# An antibody Fv against the Peregrin bromodomain

The surface that this antibody covers on the bromodomain of human Peregrin is made of a stretch of helix and the loops beside it. The helix offers hydrophobic side chains next to positively charged arginines, while the loops add further nonpolar surface, exposed backbone and a glutamate.

Target sequence: MQLTPFLILLRKTLEQLQEKDTGNIFSEPVPLSEVPDYLDHIKKPMDFFTMKQNLEAYRYLNFDDFEEDFNLIVSNCLKYNAKDTIFYRAAVRLREQGGAVLRQA

Starting Fv: VH: EVQLVQSGAEVKKPGSSVKVSCKASGGTLNSYIVSWVRQAPGQGLEWMGGIFAAVDFTNYAQKFQGRVTITADESTSTAYMELSSLRSEDTAVYYCARGPVLHYRKEPPSWGQGTLVTVSS VL: NFMLTQPHSVSESPGKTVTISCTRSSGSSISVYVYWYQQRPGSAPTTVIYRNDIRPSGVPDRFSGSIDSSSNSASLTISGLKTEDEADYYCQSSGYGGTPMVFGGGTKLTVL

The predicted pose of the binder on its target:
Amino acid sequence: MQLTPFLILLRKTLEQLQEKDTGNIFSEPVPLSEVPDYLDHIKKPMDFFTMKQNLEAYRYLNFDDFEEDFNLIVSNCLKYNAKDTIFYRAAVRLREQGGAVLRQA
Amino acid sequence: EVQLVQSGAEVKKPGSSVKVSCKASGGTLNSYIVSWVRQAPGQGLEWMGGIFAAVDFTNYAQKFQGRVTITADESTSTAYMELSSLRSEDTAVYYCARGPVLHYRKEPPSWGQGTLVTVSS
Amino acid sequence: NFMLTQPHSVSESPGKTVTISCTRSSGSSISVYVYWYQQRPGSAPTTVIYRNDIRPSGVPDRFSGSIDSSSNSASLTISGLKTEDEADYYCQSSGYGGTPMVFGGGTKLTVL
Repeated sequence: MQLTPFLILLRKTLEQLQEKDTGNIFSEPVPLSEVPDYLDHIKKPMDFFTMKQNLEAYRYLNFDDFEEDFNLIVSNCLKYNAKDTIFYRAAVRLREQGGAVLRQA
Repeated sequence: EVQLVQSGAEVKKPGSSVKVSCKASGGTLNSYIVSWVRQAPGQGLEWMGGIFAAVDFTNYAQKFQGRVTITADESTSTAYMELSSLRSEDTAVYYCARGPVLHYRKEPPSWGQGTLVTVSS
Repeated sequence: NFMLTQPHSVSESPGKTVTISCTRSSGSSISVYVYWYQQRPGSAPTTVIYRNDIRPSGVPDRFSGSIDSSSNSASLTISGLKTEDEADYYCQSSGYGGTPMVFGGGTKLTVL
């Protein structure tokens, strides 16, 4: 029941980051049944739904851990996808716009 | 339930251009791929190109490269297809279709009602 | 890239079952998502199957879709055929990321 200023900040920041994902491309885990080779390339999958679950489970003890998971959303997508795809372009855009959100937090 | 409403039928002369619109109501286009598909009389469906406006992505079928331009206006939830240097074989019904970027999403594609473009002298 | 091949026409009697095939040319597996569209004369296409085997709301349960990886094909099956099922049917698949849309040549279903 304890609402800390830090938890409130993380919730607001996550909401602002998700607003930058216009296509909801990063809103849910990459489904391994649809992308069976994904784990061959990606060590720690990450997405906004998983970040929300981690946040509400008190798994982010500082802002760096939260930012690290956001950076994983971006870096995983840039690693897995070719540069001429919608997904790669979306990740580049999210890095730029999300970086601005994180700097103002 | 989204509805895609297209602009009305057009009669054009060879060598001219046509611009067909596709407006979403009850939904948006911004977070989706919008494709343009045509159908000549008695023929099958032919993909012309598509747009994902959120990241400025367009892709055109090679057959139409250089003649087709697909754009979107996010403020009006409207996509456009312009086909230039029209010929008689461009006579067709032109459809827009909206689908999710992520194919594993449980959301079926939606189709516009079609726009007849007739090219004649 | 790839092509999708459908029979030009199929016919069957009311009450019977018909299966329309959609075969992908060599290369990638057919298990990438397949969509089925019904087009009645003078009308826009409508989705009857998406993501291989899912019916949109309002599509009768006598419509079903399936994938056969061994033959690199998808199938649309319509059981309990009705005269209103007489239409053209198109299969469609896509490249990664949703473009291009690749259509089969279409199958004219006649209900005799």

All structures and outcomes here are predictions from a structural model, plausible but not confirmed by measurement. Binder residues carry H: for the heavy chain or L: for the light chain, and target residues have no prefix. Numbering runs sequentially along each chain.

At the start, H:Ile33, H:Phe52, H:Phe57 and H:Val101 gather around Ile86, while H:Val101, H:Leu102 and L:Tyr96 meet Phe87. H:Val55 lies against Arg89 and Ala90. On the loop side, H:Tyr104 covers Pro31 and Glu34, and L:Arg51 forms a salt bridge with Glu34. Each variant is made from, and compared with, the best design so far, called the working design.

## 1. H:Phe57 to Trp, H:Tyr104 to Leu and L:Tyr96 to Trp

These substitutions are predicted to leave binding about the same, and are not kept. H:Trp57 retains Ile86 and Arg89, reaches Thr85 and hydrogen-bonds to the Asp84 backbone. L:Trp96 preserves the tyrosine's contacts with Asn81 and Phe87 and adds Val35. However, H:Leu104 leaves Pro31 and Glu34 for Ile25, and H:Arg105 loses its hydrogen bonds to Asn24 and Ser27. Gains and losses may cancel.

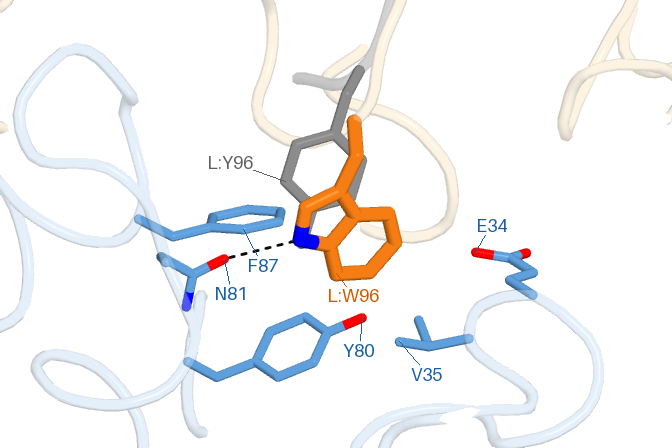
L:Tyr96 to Trp, with the old side chain gray, the new one orange, and target residues including Val35, Asn81 and Phe87 blue. Each close-up shows one of several predicted models, with close polar atoms joined by dashes; only those that persist from model to model count as bonds in the text.

## 2. H:Val55 to Phe and L:Tyr96 to Ser

This pair is predicted to diminish binding, so the working design stands. H:Phe55 keeps the valine's contacts and extends to Arg93. L:Ser96 hydrogen-bonds to Asp84, giving up Asn81 and Phe87. Nearby, the backbone hydrogen bonds from H:Ala54 to Arg93 and from H:Asp56 to Arg89 disappear. The bulky phenylalanine may shift its loop, although either substitution could be responsible.

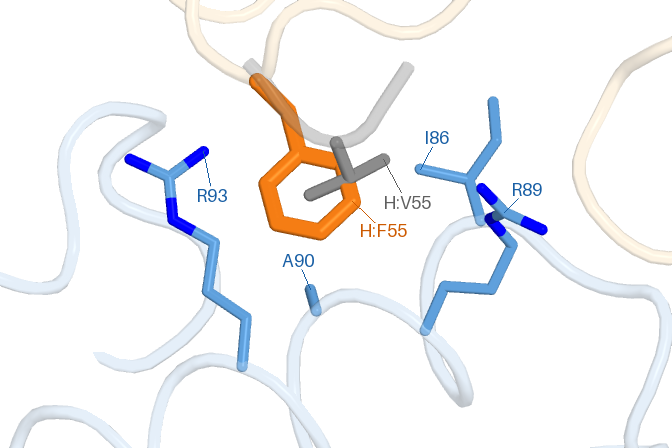
H:Val55 to Phe beside Ile86, Arg89, Ala90 and Arg93.

## 3. H:Val101 to Leu

On its own, this substitution is predicted to diminish binding slightly, and valine stays. Leucine still touches Ile86 and Phe87 and also reaches Ile25, but H:Leu102 loses Ile25. Hydrogen bonds from H:Arg105 to Ser27 and from L:Tyr96 to Asn81 also go. The longer side chain seems to redistribute contacts without improving the fit.

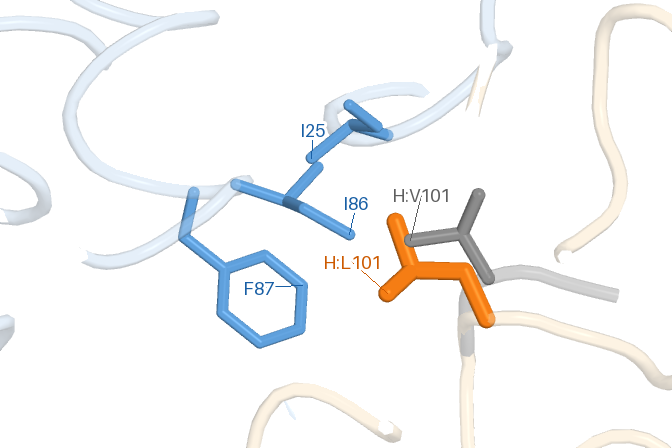
H:Val101 to Leu among Ile25, Ile86 and Phe87.

## 4. H:Phe57 to Glu, H:Leu102 to Ile and L:Tyr96 to Met

The combination is predicted to diminish binding greatly and is discarded. The original residues together cover Ile25, Ile86, Phe87 and Arg89, but the variant cannot be placed reliably on the target, so its contacts are unknown. Removing aromatic rings and introducing a charge beside Ile86 could plausibly disrupt the hydrophobic centre.

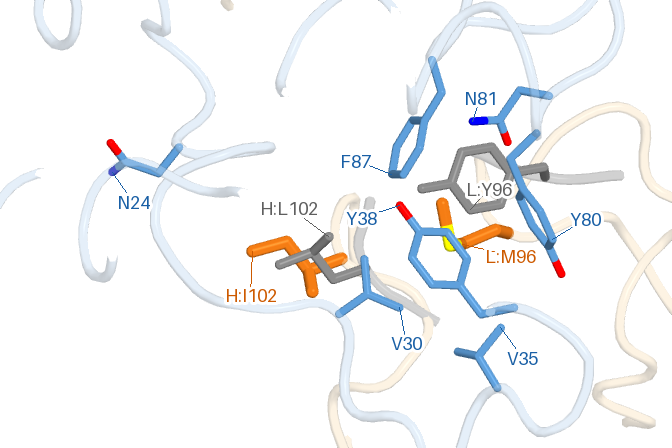
L:Tyr96 to Met and H:Leu102 to Ile near Asn24, Asn81 and Phe87, with the old binder superimposed on the new pose.

## 5. H:Val101 to Leu and H:His103 to Tyr

Together these are predicted to diminish binding, and neither is carried forward. H:Tyr103 finds Val30 and Pro31, where histidine has no lasting contact, and H:Leu101 again reaches Ile25. Yet H:Tyr104 loses Pro31 and H:Leu102 loses Ile25. The new side chains appear mostly to take over surface that their neighbours already cover.

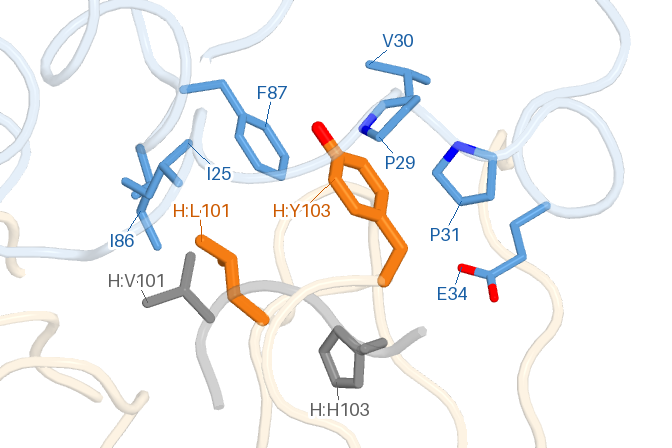
H:Val101 to Leu and H:His103 to Tyr with Ile25, Val30, Pro31, Ile86 and Phe87.

## 6. H:Phe57 to Tyr and L:Tyr96 to Val

Predicted binding hardly changes with this pair, and the working design remains. H:Tyr57 holds Ile86 and Arg89 as phenylalanine does, and adds Thr85. L:Val96 loses the Asn81 hydrogen bond and only grazes Phe87. This suggests that the ring at L:96 is dispensable, unless the heavy-chain substitution compensates for it.

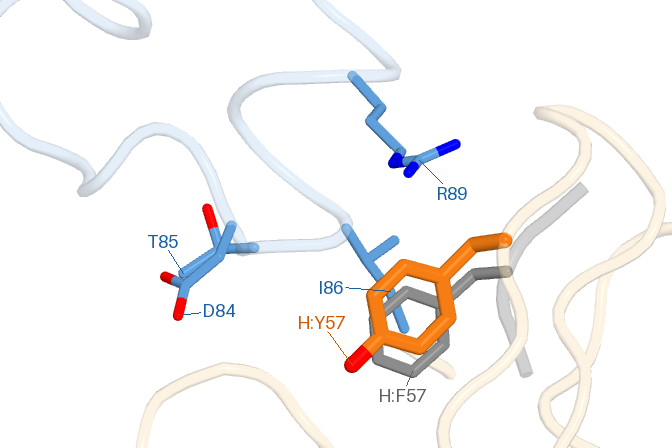
H:Phe57 to Tyr next to Asp84, Thr85, Ile86 and Arg89.

## 7. L:Tyr96 to Pro and L:Gly97 to Ser

These adjacent substitutions are predicted to boost binding, and the variant becomes the working design. Proline gives up Asn81 and most of the contact with Phe87, but L:Ser97 rests against Ile86, which glycine only brushes. H:Val55 also gains Arg93, and H:Tyr104 gains Val35. Both introducing proline and replacing glycine restrict the backbone, so a better-ordered loop may contribute, though their effects cannot be separated here.

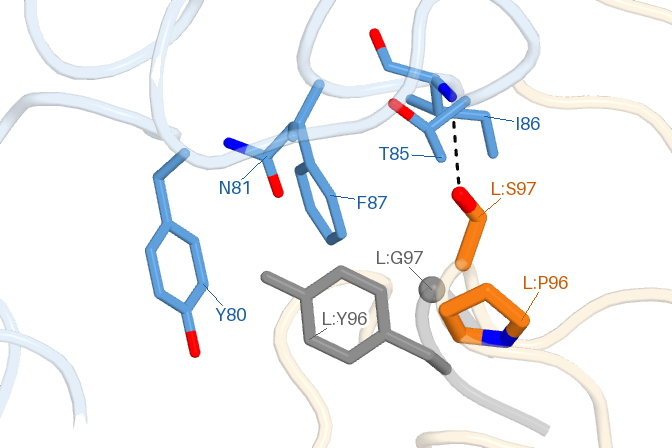
L:Tyr96 to Pro and L:Gly97 to Ser beside Asn81, Thr85, Ile86 and Phe87.

## 8. H:Val101 to Leu, H:Arg105 to Ile and L:Ile30 to Gly

This set is predicted to boost binding, and all three substitutions enter the working design. The contacts do not explain why. H:Ile105 forfeits the arginine's hydrogen bonds to the Asn24 backbone and Ser27, and position L:30 has no persistent contact before or after. H:Leu101 once more takes Ile25 from H:Leu102. Since leucine alone is slightly unfavourable in variant 3, the benefit probably comes from one or both of the others.

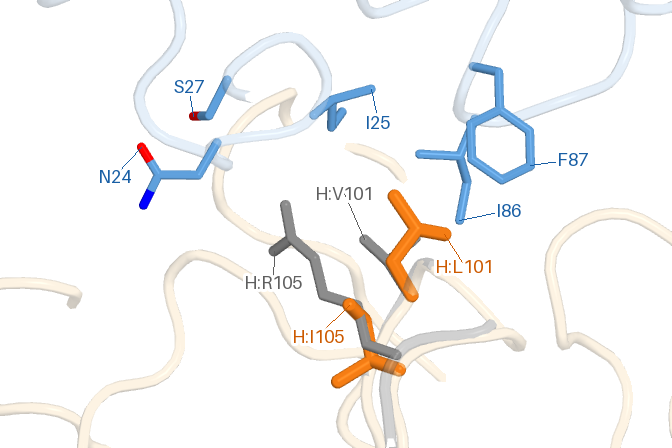
H:Val101 to Leu and H:Arg105 to Ile with Asn24, Ile25, Ser27, Ile86 and Phe87.

## 9. L:Pro100 to Ile

Replacing this proline is predicted to diminish binding sharply, so it is retained. Neither residue engages the target steadily. Even so, L:Thr99 gains contact with Ile86 while H:Ile33 loses it, and Arg93 loses both H:Val55 and the salt bridge that H:Asp56 makes in the working design. The proline may hold its loop in a shape that helps seat both chains.

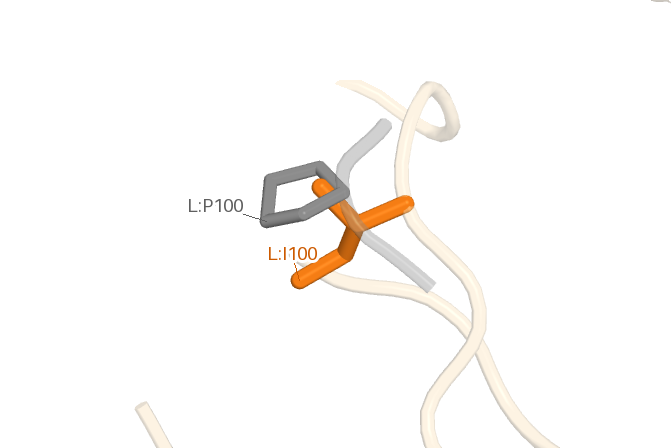
L:Pro100 to Ile, with no target residue near enough to draw.

## 10. H:Leu101 to Val

The return to valine is predicted to boost binding slightly, giving a new working design. H:Val101 releases Ile25 and keeps Ile86 and Phe87. The result mirrors variant 3: in both backgrounds, the compact, branched valine appears to fit a little better, although leucine reaches more of the target.

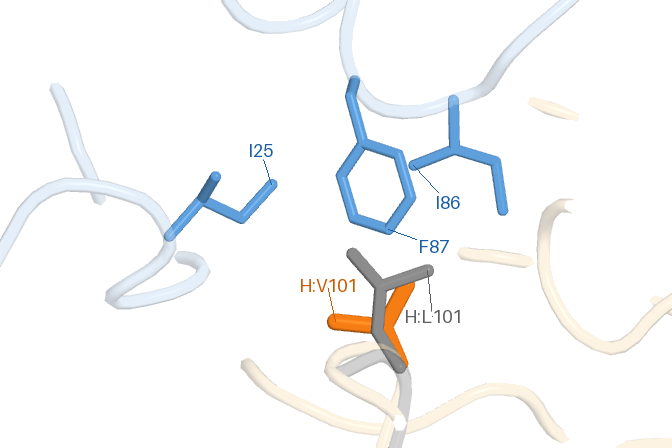
H:Leu101 to Val among Ile25, Ile86 and Phe87.

## 11. H:Thr58 to Ile, H:Val101 to Leu and L:Ser97 to Gly

This variant is predicted to diminish binding and is set aside. In the working design, L:Ser97 lies against Ile86 and hydrogen-bonds to its backbone, whereas glycine merely skims that region. H:Leu101 adds Ile25, H:Leu102 loses Phe87, and H:Asp56 loses its links to Arg89 and Arg93. Position H:58 makes no stable contact either way. The result fits a useful role for the serine without isolating it.

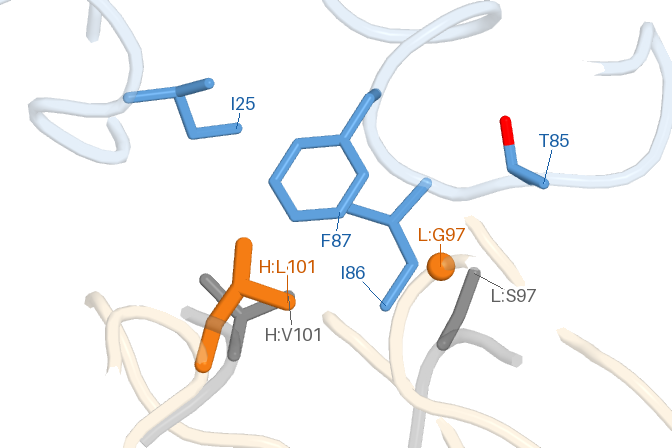
H:Val101 to Leu and L:Ser97 to Gly around Ile25, Thr85, Ile86 and Phe87.

## 12. H:Ser31 to Gly, H:Val101 to Leu and H:Leu102 to Val

No appreciable change in binding is predicted, and the working design is kept. H:Gly31 lacks the serine's hydrogen bonds to the Gly23 backbone and Asn24, and H:Val102 is left with only a light touch on Phe87. Meanwhile H:Leu101 reaches Ile25, H:Val55 meets Ile86, and H:Ala54 engages Thr22 and Arg93. These additions may offset the losses.

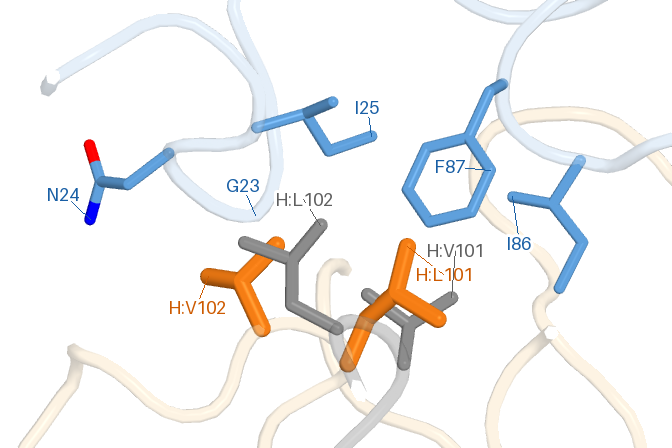
H:Val101 to Leu and H:Leu102 to Val with Gly23, Asn24, Ile25, Ile86 and Phe87.

## 13. H:Glu107 to Asp and L:Val32 to Asn

The pair is predicted to diminish binding severely and is not adopted. Neither position has a steady target contact before or after, so direct interactions offer no explanation. Elsewhere, H:Ile33 loses Ile86, H:Leu102 loses Phe87 and H:Tyr104 loses Pro31. One or both original residues may support the binding loops.

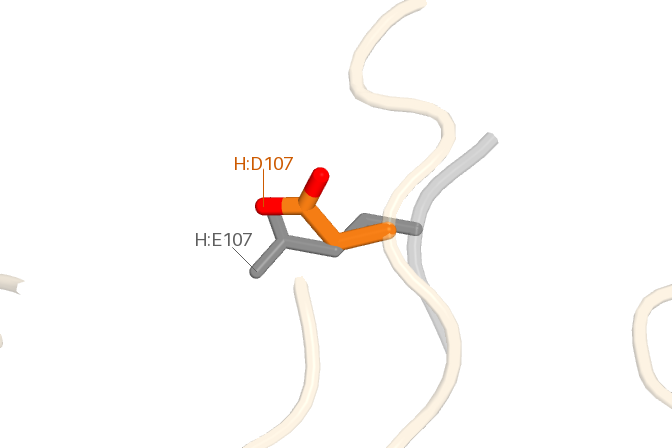
H:Glu107 to Asp, with no target residue close enough to show.

## 14. H:Phe57 to Arg

Arginine here is predicted to diminish binding greatly, and phenylalanine stays. The new side chain still lies against Ile86 and Arg89, but brings its positive charge close to that of Arg89. H:Asp56 loses its bonds to Arg89 and Arg93, and H:Ile33 loses Ile86. Repulsion is a likely contributor. Since the glutamate variant also fares badly, while those with tryptophan or tyrosine hold level, losing the aromatic ring may matter too.

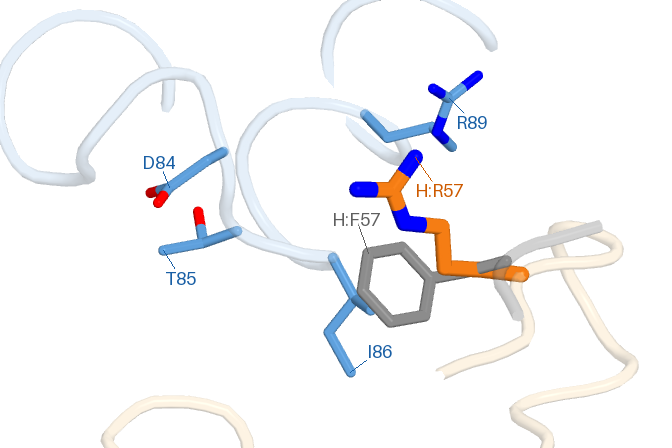
H:Phe57 to Arg next to Asp84, Thr85, Ile86 and Arg89.

## The final design

The best design is variant 10, which is predicted to bind far better than the starting Fv, with moderate confidence in its modelled interface. It carries H:Arg105 to Ile, L:Ile30 to Gly, L:Tyr96 to Pro and L:Gly97 to Ser.

Final Fv: VH: EVQLVQSGAEVKKPGSSVKVSCKASGGTLNSYIVSWVRQAPGQGLEWMGGIFAAVDFTNYAQKFQGRVTITADESTSTAYMELSSLRSEDTAVYYCARGPVLHYIKEPPSWGQGTLVTVSS VL: NFMLTQPHSVSESPGKTVTISCTRSSGSSGSVYVYWYQQRPGSAPTTVIYRNDIRPSGVPDRFSGSIDSSSNSASLTISGLKTEDEADYYCQSSGPSGTPMVFGGGTKLTVL

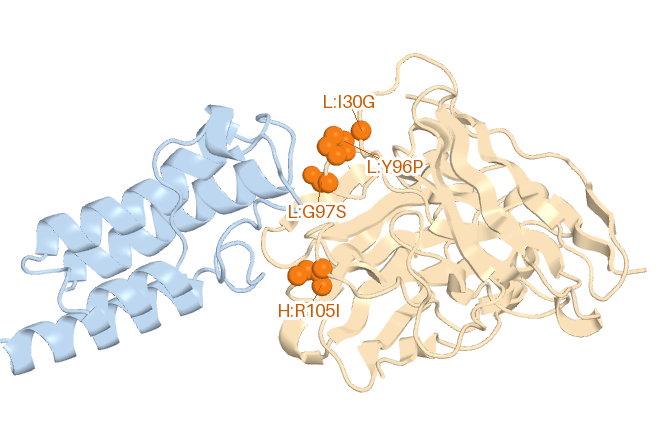
The whole final complex, with the target pale blue, the binder pale orange and side chains that differ from the start as orange spheres.

## What this target wants from a binder

The predictions favour a hydrophobic cluster over Ile86 and Phe87, supplied by H:Ile33, H:Phe52, H:Phe57, H:Val101 and H:Leu102. They favour an uncharged aromatic ring at H:57 and, slightly, valine over leucine at H:101. On the light chain, L:Pro96 and L:Ser97 are preferred as a pair, with the small polar serine bonding to the Ile86 backbone.

Around this centre, the best model matches charges, pairing H:Asp56 with Arg93 and L:Arg51 with Glu34. It also keeps the compact H:Val55 against the helix and the ring of H:Tyr104 over Pro31.

The predictions argue against a charge at H:57, especially a positive one, and give no support to enlarging side chains merely to reach surface already covered. They also favour keeping L:Pro100 and the pair H:Glu107 and L:Val32, which appear to matter despite having no steady contact with the target.